The binder covers a largely helical surface on an HTH arsR-type domain-containing protein from Candidatus Uhrbacteria bacterium RIFCSPLOWO2_01_FULL_47_24. This surface joins residues from both ends of the target chain, with nonpolar side chains bordered by polar and charged ones. All structures and binding effects described here come from computation, and none is an experimental measurement.

Target sequence: MKELTKCLKALANERRLRILQELAKHEPLPINRVAKRIGLSLKSTSKHIQKLVECDFICRKQSSLWIWCTLNRQHPILQSLLKHFKK

Starting binder, a 77-residue minibinder: DYMARYLKNFNGEKAVNDPAYVKSFIDRMYAEAKKQGDPDMTPAVADVLADVLPAIAKELIAQGLGQGDAADEDHHQ

Here is the predicted structure of the unmutated complex.
Amino acid sequence: MKELTKCLKALANERRLRILQELAKHEPLPINRVAKRIGLSLKSTSKHIQKLVECDFICRKQSSLWIWCTLNRQHPILQSLLKHFKK
Amino acid sequence: DYMARYLKNFNGEKAVNDPAYVKSFIDRMYAEAKKQGDPDMTPAVADVLADVLPAIAKELIAQGLGQGDAADEDHHQ
Repeated sequence: MKELTKCLKALANERRLRILQELAKHEPLPINRVAKRIGLSLKSTSKHIQKLVECDFICRKQSSLWIWCTLNRQHPILQSLLKHFKK
Repeated sequence: DYMARYLKNFNGEKAVNDPAYVKSFIDRMYAEAKKQGDPDMTPAVADVLADVLPAIAKELIAQGLGQGDAADEDHHQ
């Protein structure tokens, strides 16, 4: 994507990095459980997740009453980030 | 947006091949974020960005082979 600047900016936020870290450990998670784990409202968490989906870092799937979130582990930038988290 | 300005001068080849370039680039961006009062740019975030910047550079180089950069890919021999 030519707007990789948008994706760098998406990663330049401590809360969004925490979302990725929680999914790395516990995916799949419904969006309400992500919100609880990072200590934010559902509305605020949804906004953060949307920014990460726009960069293809997170996949969302609606199943029954909930939106479920997983990492796009094939994304090269995300692979580098996940390697950083293991340090 | 200070990040957009800094990324305009981003050298992808150096970011892939030169760790000192990466460190300098991120350090300057962090200093500007601090000057601008950006609460989201913490030292931990800067560390993450420094680690992922080579991967971002690789994606930019790969994307330069795509259709979006065709107008700027005209190199004369």

At the outset, the binder's fourth helix runs across the target from Glu14 and Leu17 to Pro76 and Ile77, while its first helix lies against target Thr5, Leu8, Lys9 and Ala12. Each round makes substitutions in the binder and is compared with the current lead, initially the starting design.

Round 1 pairs Ala4→Leu with Leu7→Ala in the first helix, and the modelled interaction is essentially unchanged. Position 4 only grazes target Thr5 with either side chain. The shortened residue 7 trades target Thr5 and Leu8 for Leu4, while new contacts from binder Ile56 and Leu60 may compensate. Neither substitution is kept.

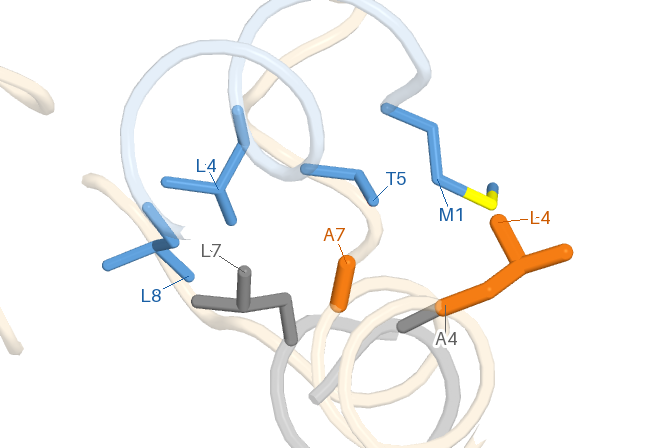
Leu7→Ala and Ala4→Leu near target Met1, Leu4, Thr5 and Leu8, with old side chains gray, new ones orange and target residues blue. In every panel, a dashed line is a polar contact in that particular model; some don't hold up in repeat predictions, and the text doesn't count them.

Round 2 combines Asp40→Asn, in a loop, with Glu59→Ile, in the fourth helix, and is expected to help. Asn40 retains the hydrogen bond to target Asn13. Ile59 keeps target Pro76 and Ile77 and adds Leu4, a nonpolar setting that plausibly suits it better than a carboxylate. Binder Met29 also reaches target Leu8, and binder Thr42 hydrogen-bonds to target Glu14. The credit cannot be divided, and both substitutions enter the current lead.

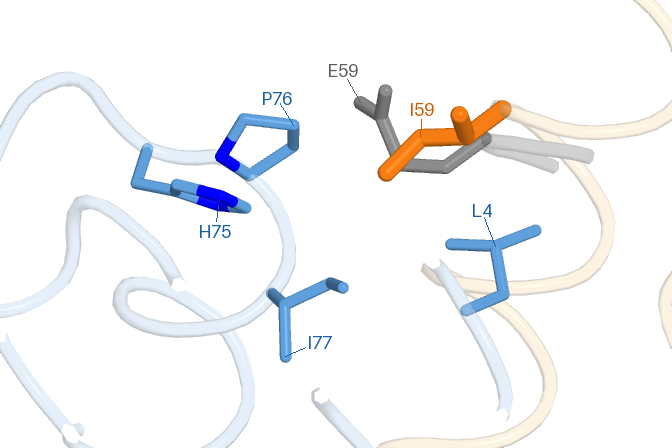
Glu59→Ile beside target Leu4, His75, Pro76 and Ile77.

In round 3, Ala71→Asp is neutral in the calculation. This loop position has no lasting contact with the target before or after, so the added charge has no evident partner. Ala71 stays.

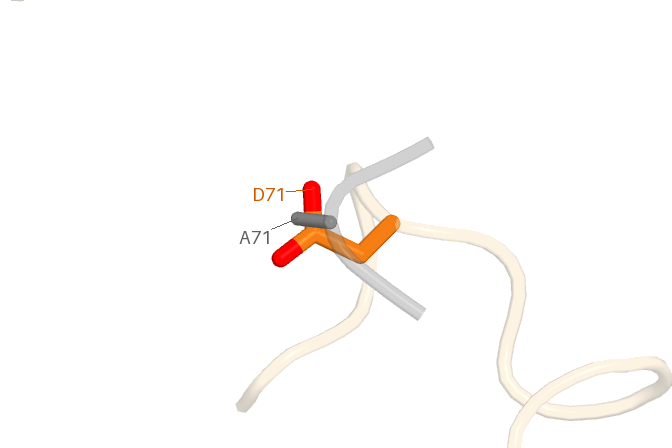
Ala71→Asp, with no target residue close enough to draw.

With Asp51→Met and Leu60→Ile, both in the fourth helix, round 4 weakens the modelled interaction. Asp51 hydrogen-bonds to target His84 and forms a salt bridge with Lys87. Uncharged methionine gives up both, though it still rests on His84 and makes a backbone hydrogen bond with target Ser80. Ile60 keeps leucine's partners, target Met1 and Leu4, so position 51 is the likelier cause. The pair is dropped.

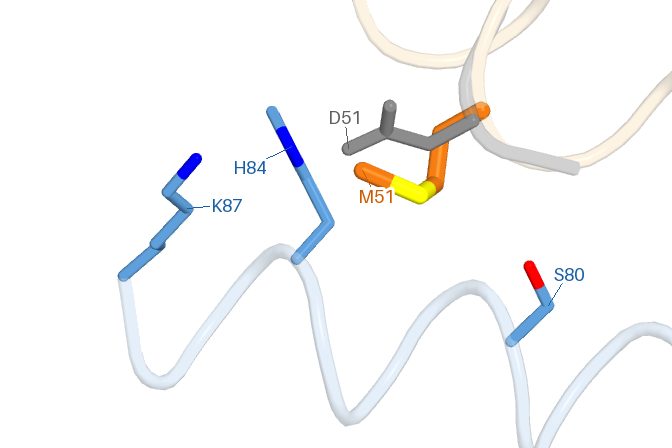
Asp51→Met near target Ser80, His84 and Lys87.

Round 5 tries Asp51→Glu and Leu60→Met, with no appreciable predicted effect. Glutamate loses the hydrogen bond to target His84 but preserves the salt bridge to Lys87, and Met60 still covers target Met1 and Leu4. Beside round 4, this suggests that the negative charge matters more than the hydrogen bond. The current lead stands.

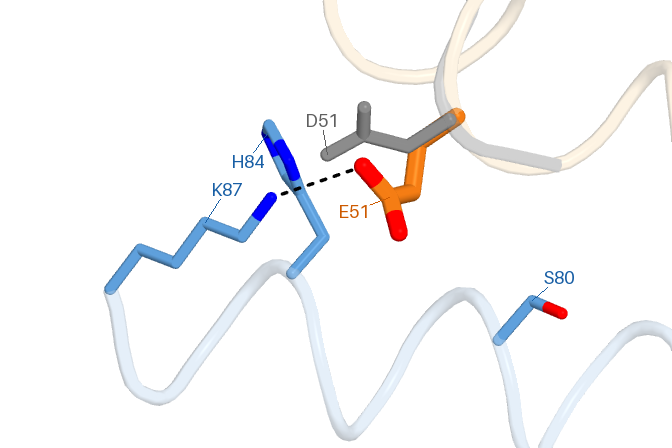
Asp51→Glu near target Ser80, His84 and Lys87.

Ala4→Asn and Ile59→Trp, in round 6, are disfavored by the calculation. Asn4 gains a hydrogen bond to target Lys9, while Trp59 keeps target Pro76 and Ile77 but exchanges Leu4 for His75. Binder Met29 and Leu49 both leave target Leu8. The bulky ring may unsettle the packing, although its effect is not isolated. Both are discarded.

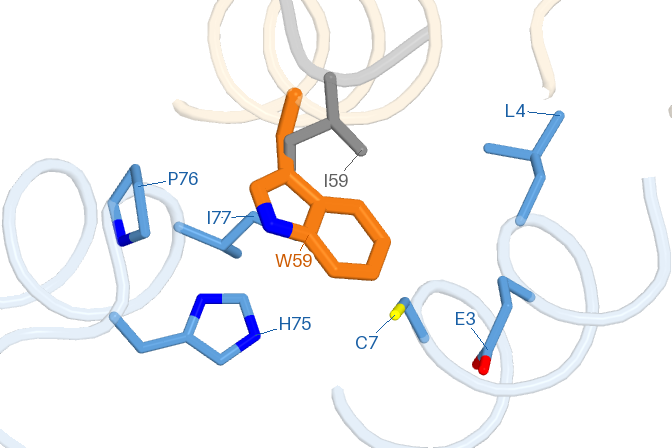
Ile59→Trp among target Leu4, His75, Pro76 and Ile77.

Round 7 makes Leu49→Asn alone, and the modelled interaction gets much weaker. From the fourth helix, leucine nestles against target Leu8 and Leu11, whereas asparagine reaches only Leu8. The bond from binder Thr42 to target Glu14 also disappears. An amide among leucines probably sheds water without finding replacement hydrogen bonds, a costly exchange. Leu49 remains.

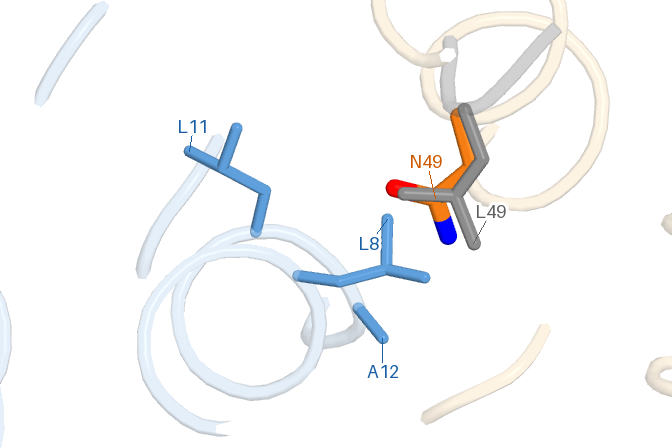
Leu49→Asn beside target Leu8, Leu11 and Ala12.

Round 8 brings Met3→Val and Ala44→Leu, which together are expected to hurt. In the first helix, Met3 spans target Leu8, Lys9 and Ala12, but the shorter valine touches only Lys9. In the fourth, Leu44 presses on target Glu14, which alanine merely brushed. Either the lost reach or a greasy group beside a charge could be responsible, and neither substitution is retained.

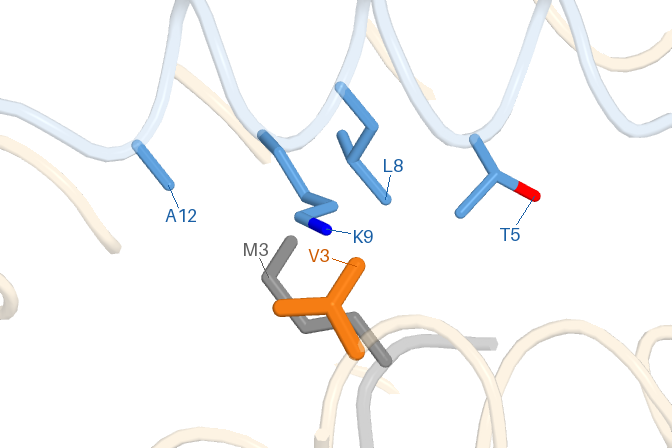
Met3→Val near target Thr5, Leu8, Lys9 and Ala12.

The calculation strongly disfavors round 9, Met3→Gly with Val52→Ala. Glycine surrenders all of methionine's contacts and tends to destabilize helices. In the fourth helix, Ala52 keeps target Leu81 but loses Ser80, and nearby binder Leu49 and Ala55 lose target Leu8 and Ile77, respectively. Trimming both side chains probably leaves the interface underfilled, so the current lead is unchanged.

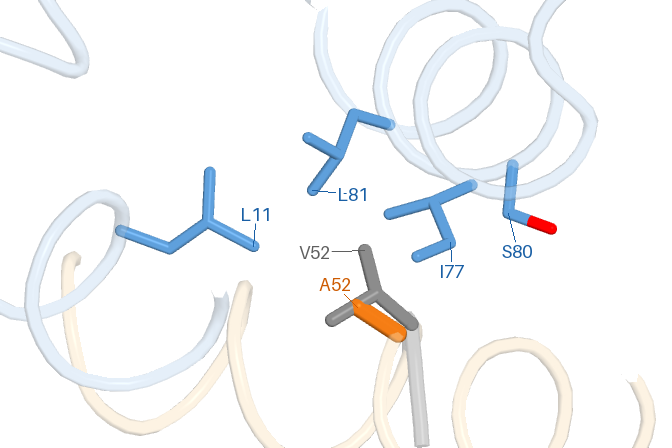
Val52→Ala near target Leu11, Ile77, Ser80 and Leu81.

Round 10 introduces Tyr6→Phe in the first helix and Gly12→Ala in the second, and the modelled interaction gets stronger. Neither position holds a steady contact with the target in either design, so contacts do not explain the gain. Alanine suits helices better than glycine and may steady the binder's own fold. Both substitutions are carried forward.

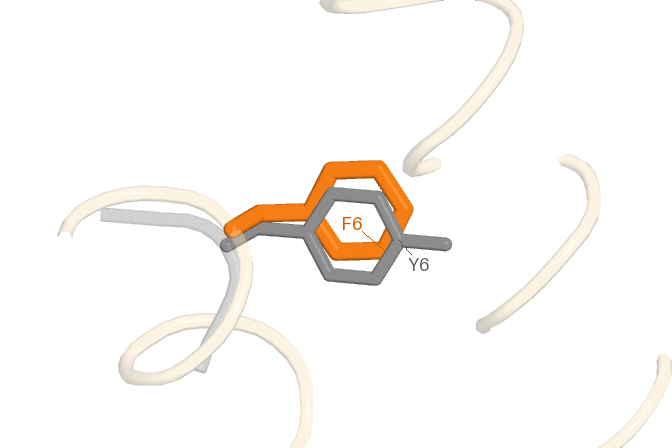
Tyr6→Phe, with no target residue within drawing range.

Phe10→Leu, in round 11, is favored by the calculation. This loop residue makes no persistent target contact in either form, but neighboring binder Leu7 leaves target Leu8 and picks up Met1 and Leu4. The smaller side chain may let the first helix settle differently. Leu10 joins the current lead.

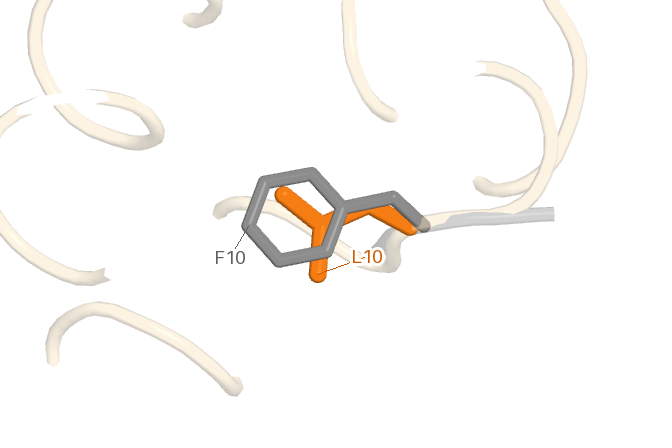
Phe10→Leu, shown without target residues because none is near enough.

In round 12, Met29→Gln is expected to hurt. Methionine reaches from the third helix to target Leu8, while the similarly sized but polar glutamine finds no stable target partner. Binder Ile59 also loses target Pro76. The Leu8 contact vanished harmlessly in round 5, so the added polarity itself may be part of the cost. Met29 is retained.

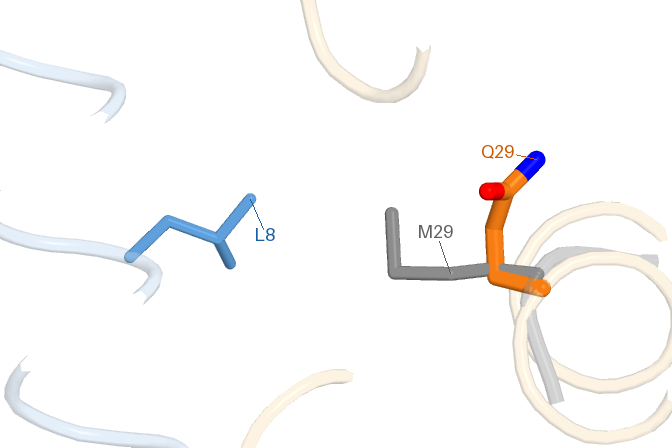
Met29→Gln beside target Leu8.

Round 13, Leu65→Met, leaves the modelled interaction about where it was. The flexible methionine extends from a loop onto target Met1, which leucine scarcely reaches. Covering this chain end more fully seems to offer little, and Leu65 stays.

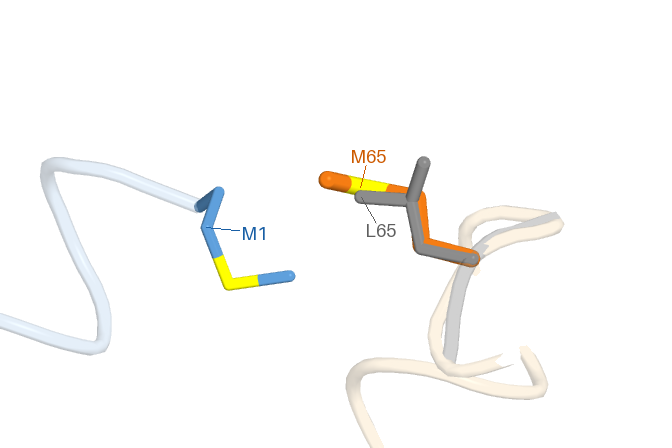
Leu65→Met beside target Met1.

The calculation is indifferent to Asp1→Pro in round 14. The binder's first residue formed a salt bridge with target Lys9 in the starting design, but by now it only skims that lysine, as does proline. There is apparently little to lose, and the substitution is not adopted.

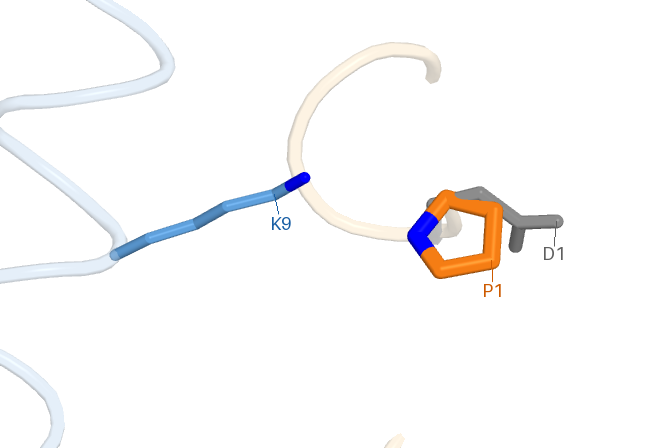
Asp1→Pro near target Lys9.

Round 15 couples Asp47→Trp with Val52→Ala in the fourth helix and is expected to hurt substantially. Asp47 had only a glancing contact with target His84, and tryptophan makes no steady one. Ala52 again loses target Ser80, while binder Asp51 loses its salt bridge to target Lys87. Two large setbacks now share Val52→Ala, which casts suspicion on it, although it is never tested alone. Both substitutions are rejected.

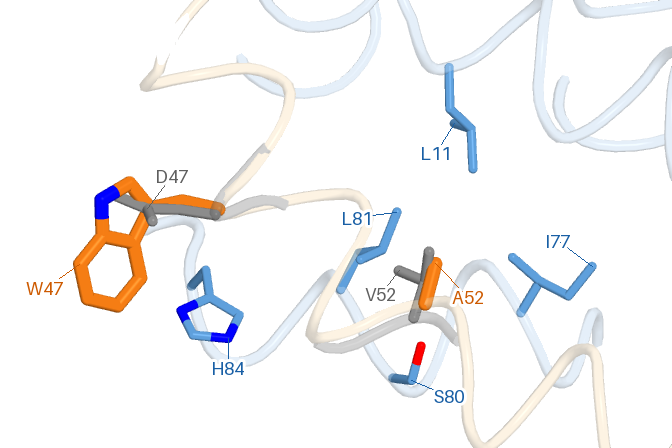
Val52→Ala and Asp47→Trp near target Leu11, Ile77, Ser80, Leu81 and His84.

Ala44→Ser, in round 16, is expected neither to help nor to hurt. Serine's hydroxyl turns a marginal contact with target Glu14 into a hydrogen bond. Such a bond may simply replace one that both groups could make with water. Ala44 is kept.

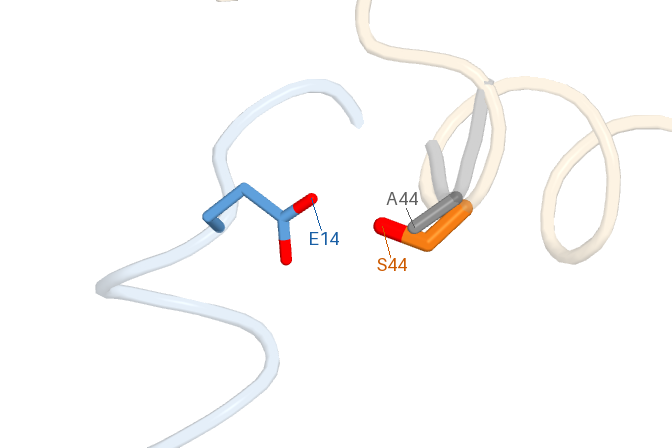
Ala44→Ser beside target Glu14.

With Val45→Thr in round 17, the modelled interaction holds level. This fourth-helix residue keeps target Ala12 and Asn13 and adds Glu14. Threonine has nearly the shape of valine, and these partly polar surroundings probably accommodate its hydroxyl, unlike the leucines around position 49. The current lead keeps valine.

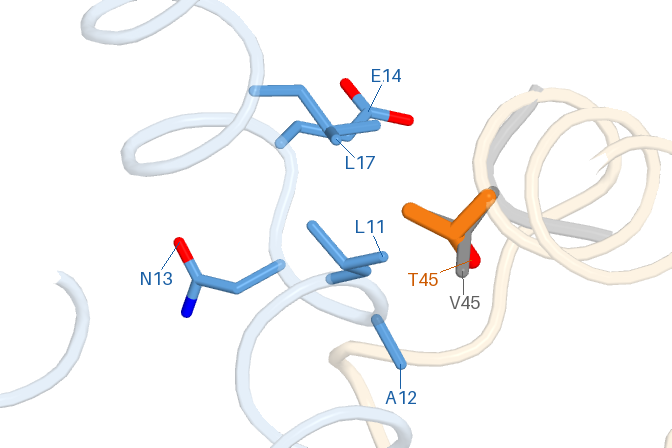
Val45→Thr near target Leu11, Ala12, Asn13, Glu14 and Leu17.

Round 18 makes Ala4→Gly and Asp51→Lys, and the modelled interaction gets weaker. Position 4 still only grazes target Thr5. Lys51 leans on target His84 but loses the hydrogen bond and the salt bridge, placing a positive charge near target Lys87. This fits a preference for an acid here, though glycine could also loosen the first helix. Neither is taken up.

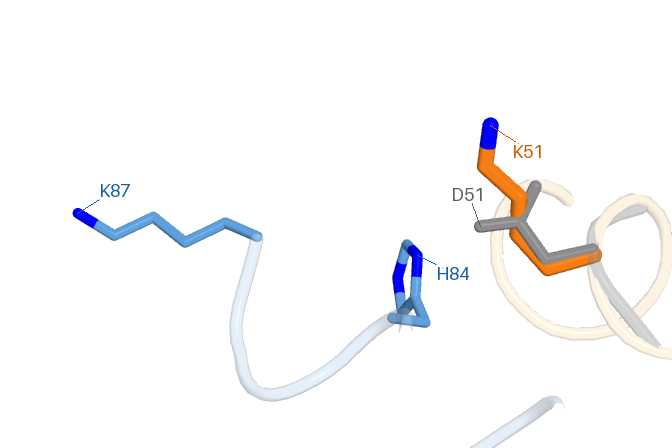
Asp51→Lys near target His84 and Lys87.

The best design overall is the one reached in round 11, carrying Tyr6→Phe, Phe10→Leu, Gly12→Ala, Asp40→Asn and Glu59→Ile. The calculation favors it over the start by a wide margin and models its interface with confidence.

Final sequence: DYMARFLKNLNAEKAVNDPAYVKSFIDRMYAEAKKQGDPNMTPAVADVLADVLPAIAKILIAQGLGQGDAADEDHHQ

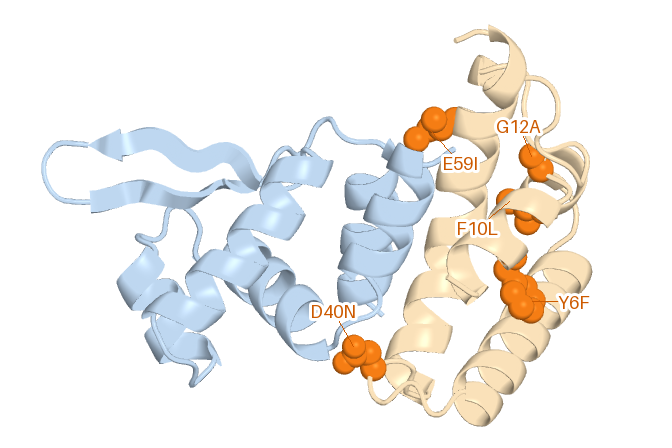
The final complex, with the target pale blue, the binder pale orange and side chains that differ from the start as orange spheres.

For this target, the predictions favor a nonpolar center built on the binder's fourth helix. The clearest case is binder Leu49 against target Leu8 and Leu11, supported by binder Met3 and Met29 on that same Leu8. Binder Val48 and Val52 cover target Leu81, while binder Ala55, Ile56 and Ile59 gather around target Ile77, and binder Leu7 and Leu60 cover target Met1 and Leu4. At the margins, the predictions favor an acid at binder position 51 facing target His84 and Lys87, and binder Thr42 supplies a hydrogen bond to target Glu14. Small polar residues are tolerated at binder positions 44 and 45, and gains can come from positions that do not touch the target, as with Leu10.

The predictions argue against polar amides at binder positions 49 and 29. With less certainty, because these substitutions came in pairs, they also discourage shrinking positions 3 or 52, placing a bulky aromatic at 59, and removing or reversing the charge at 51.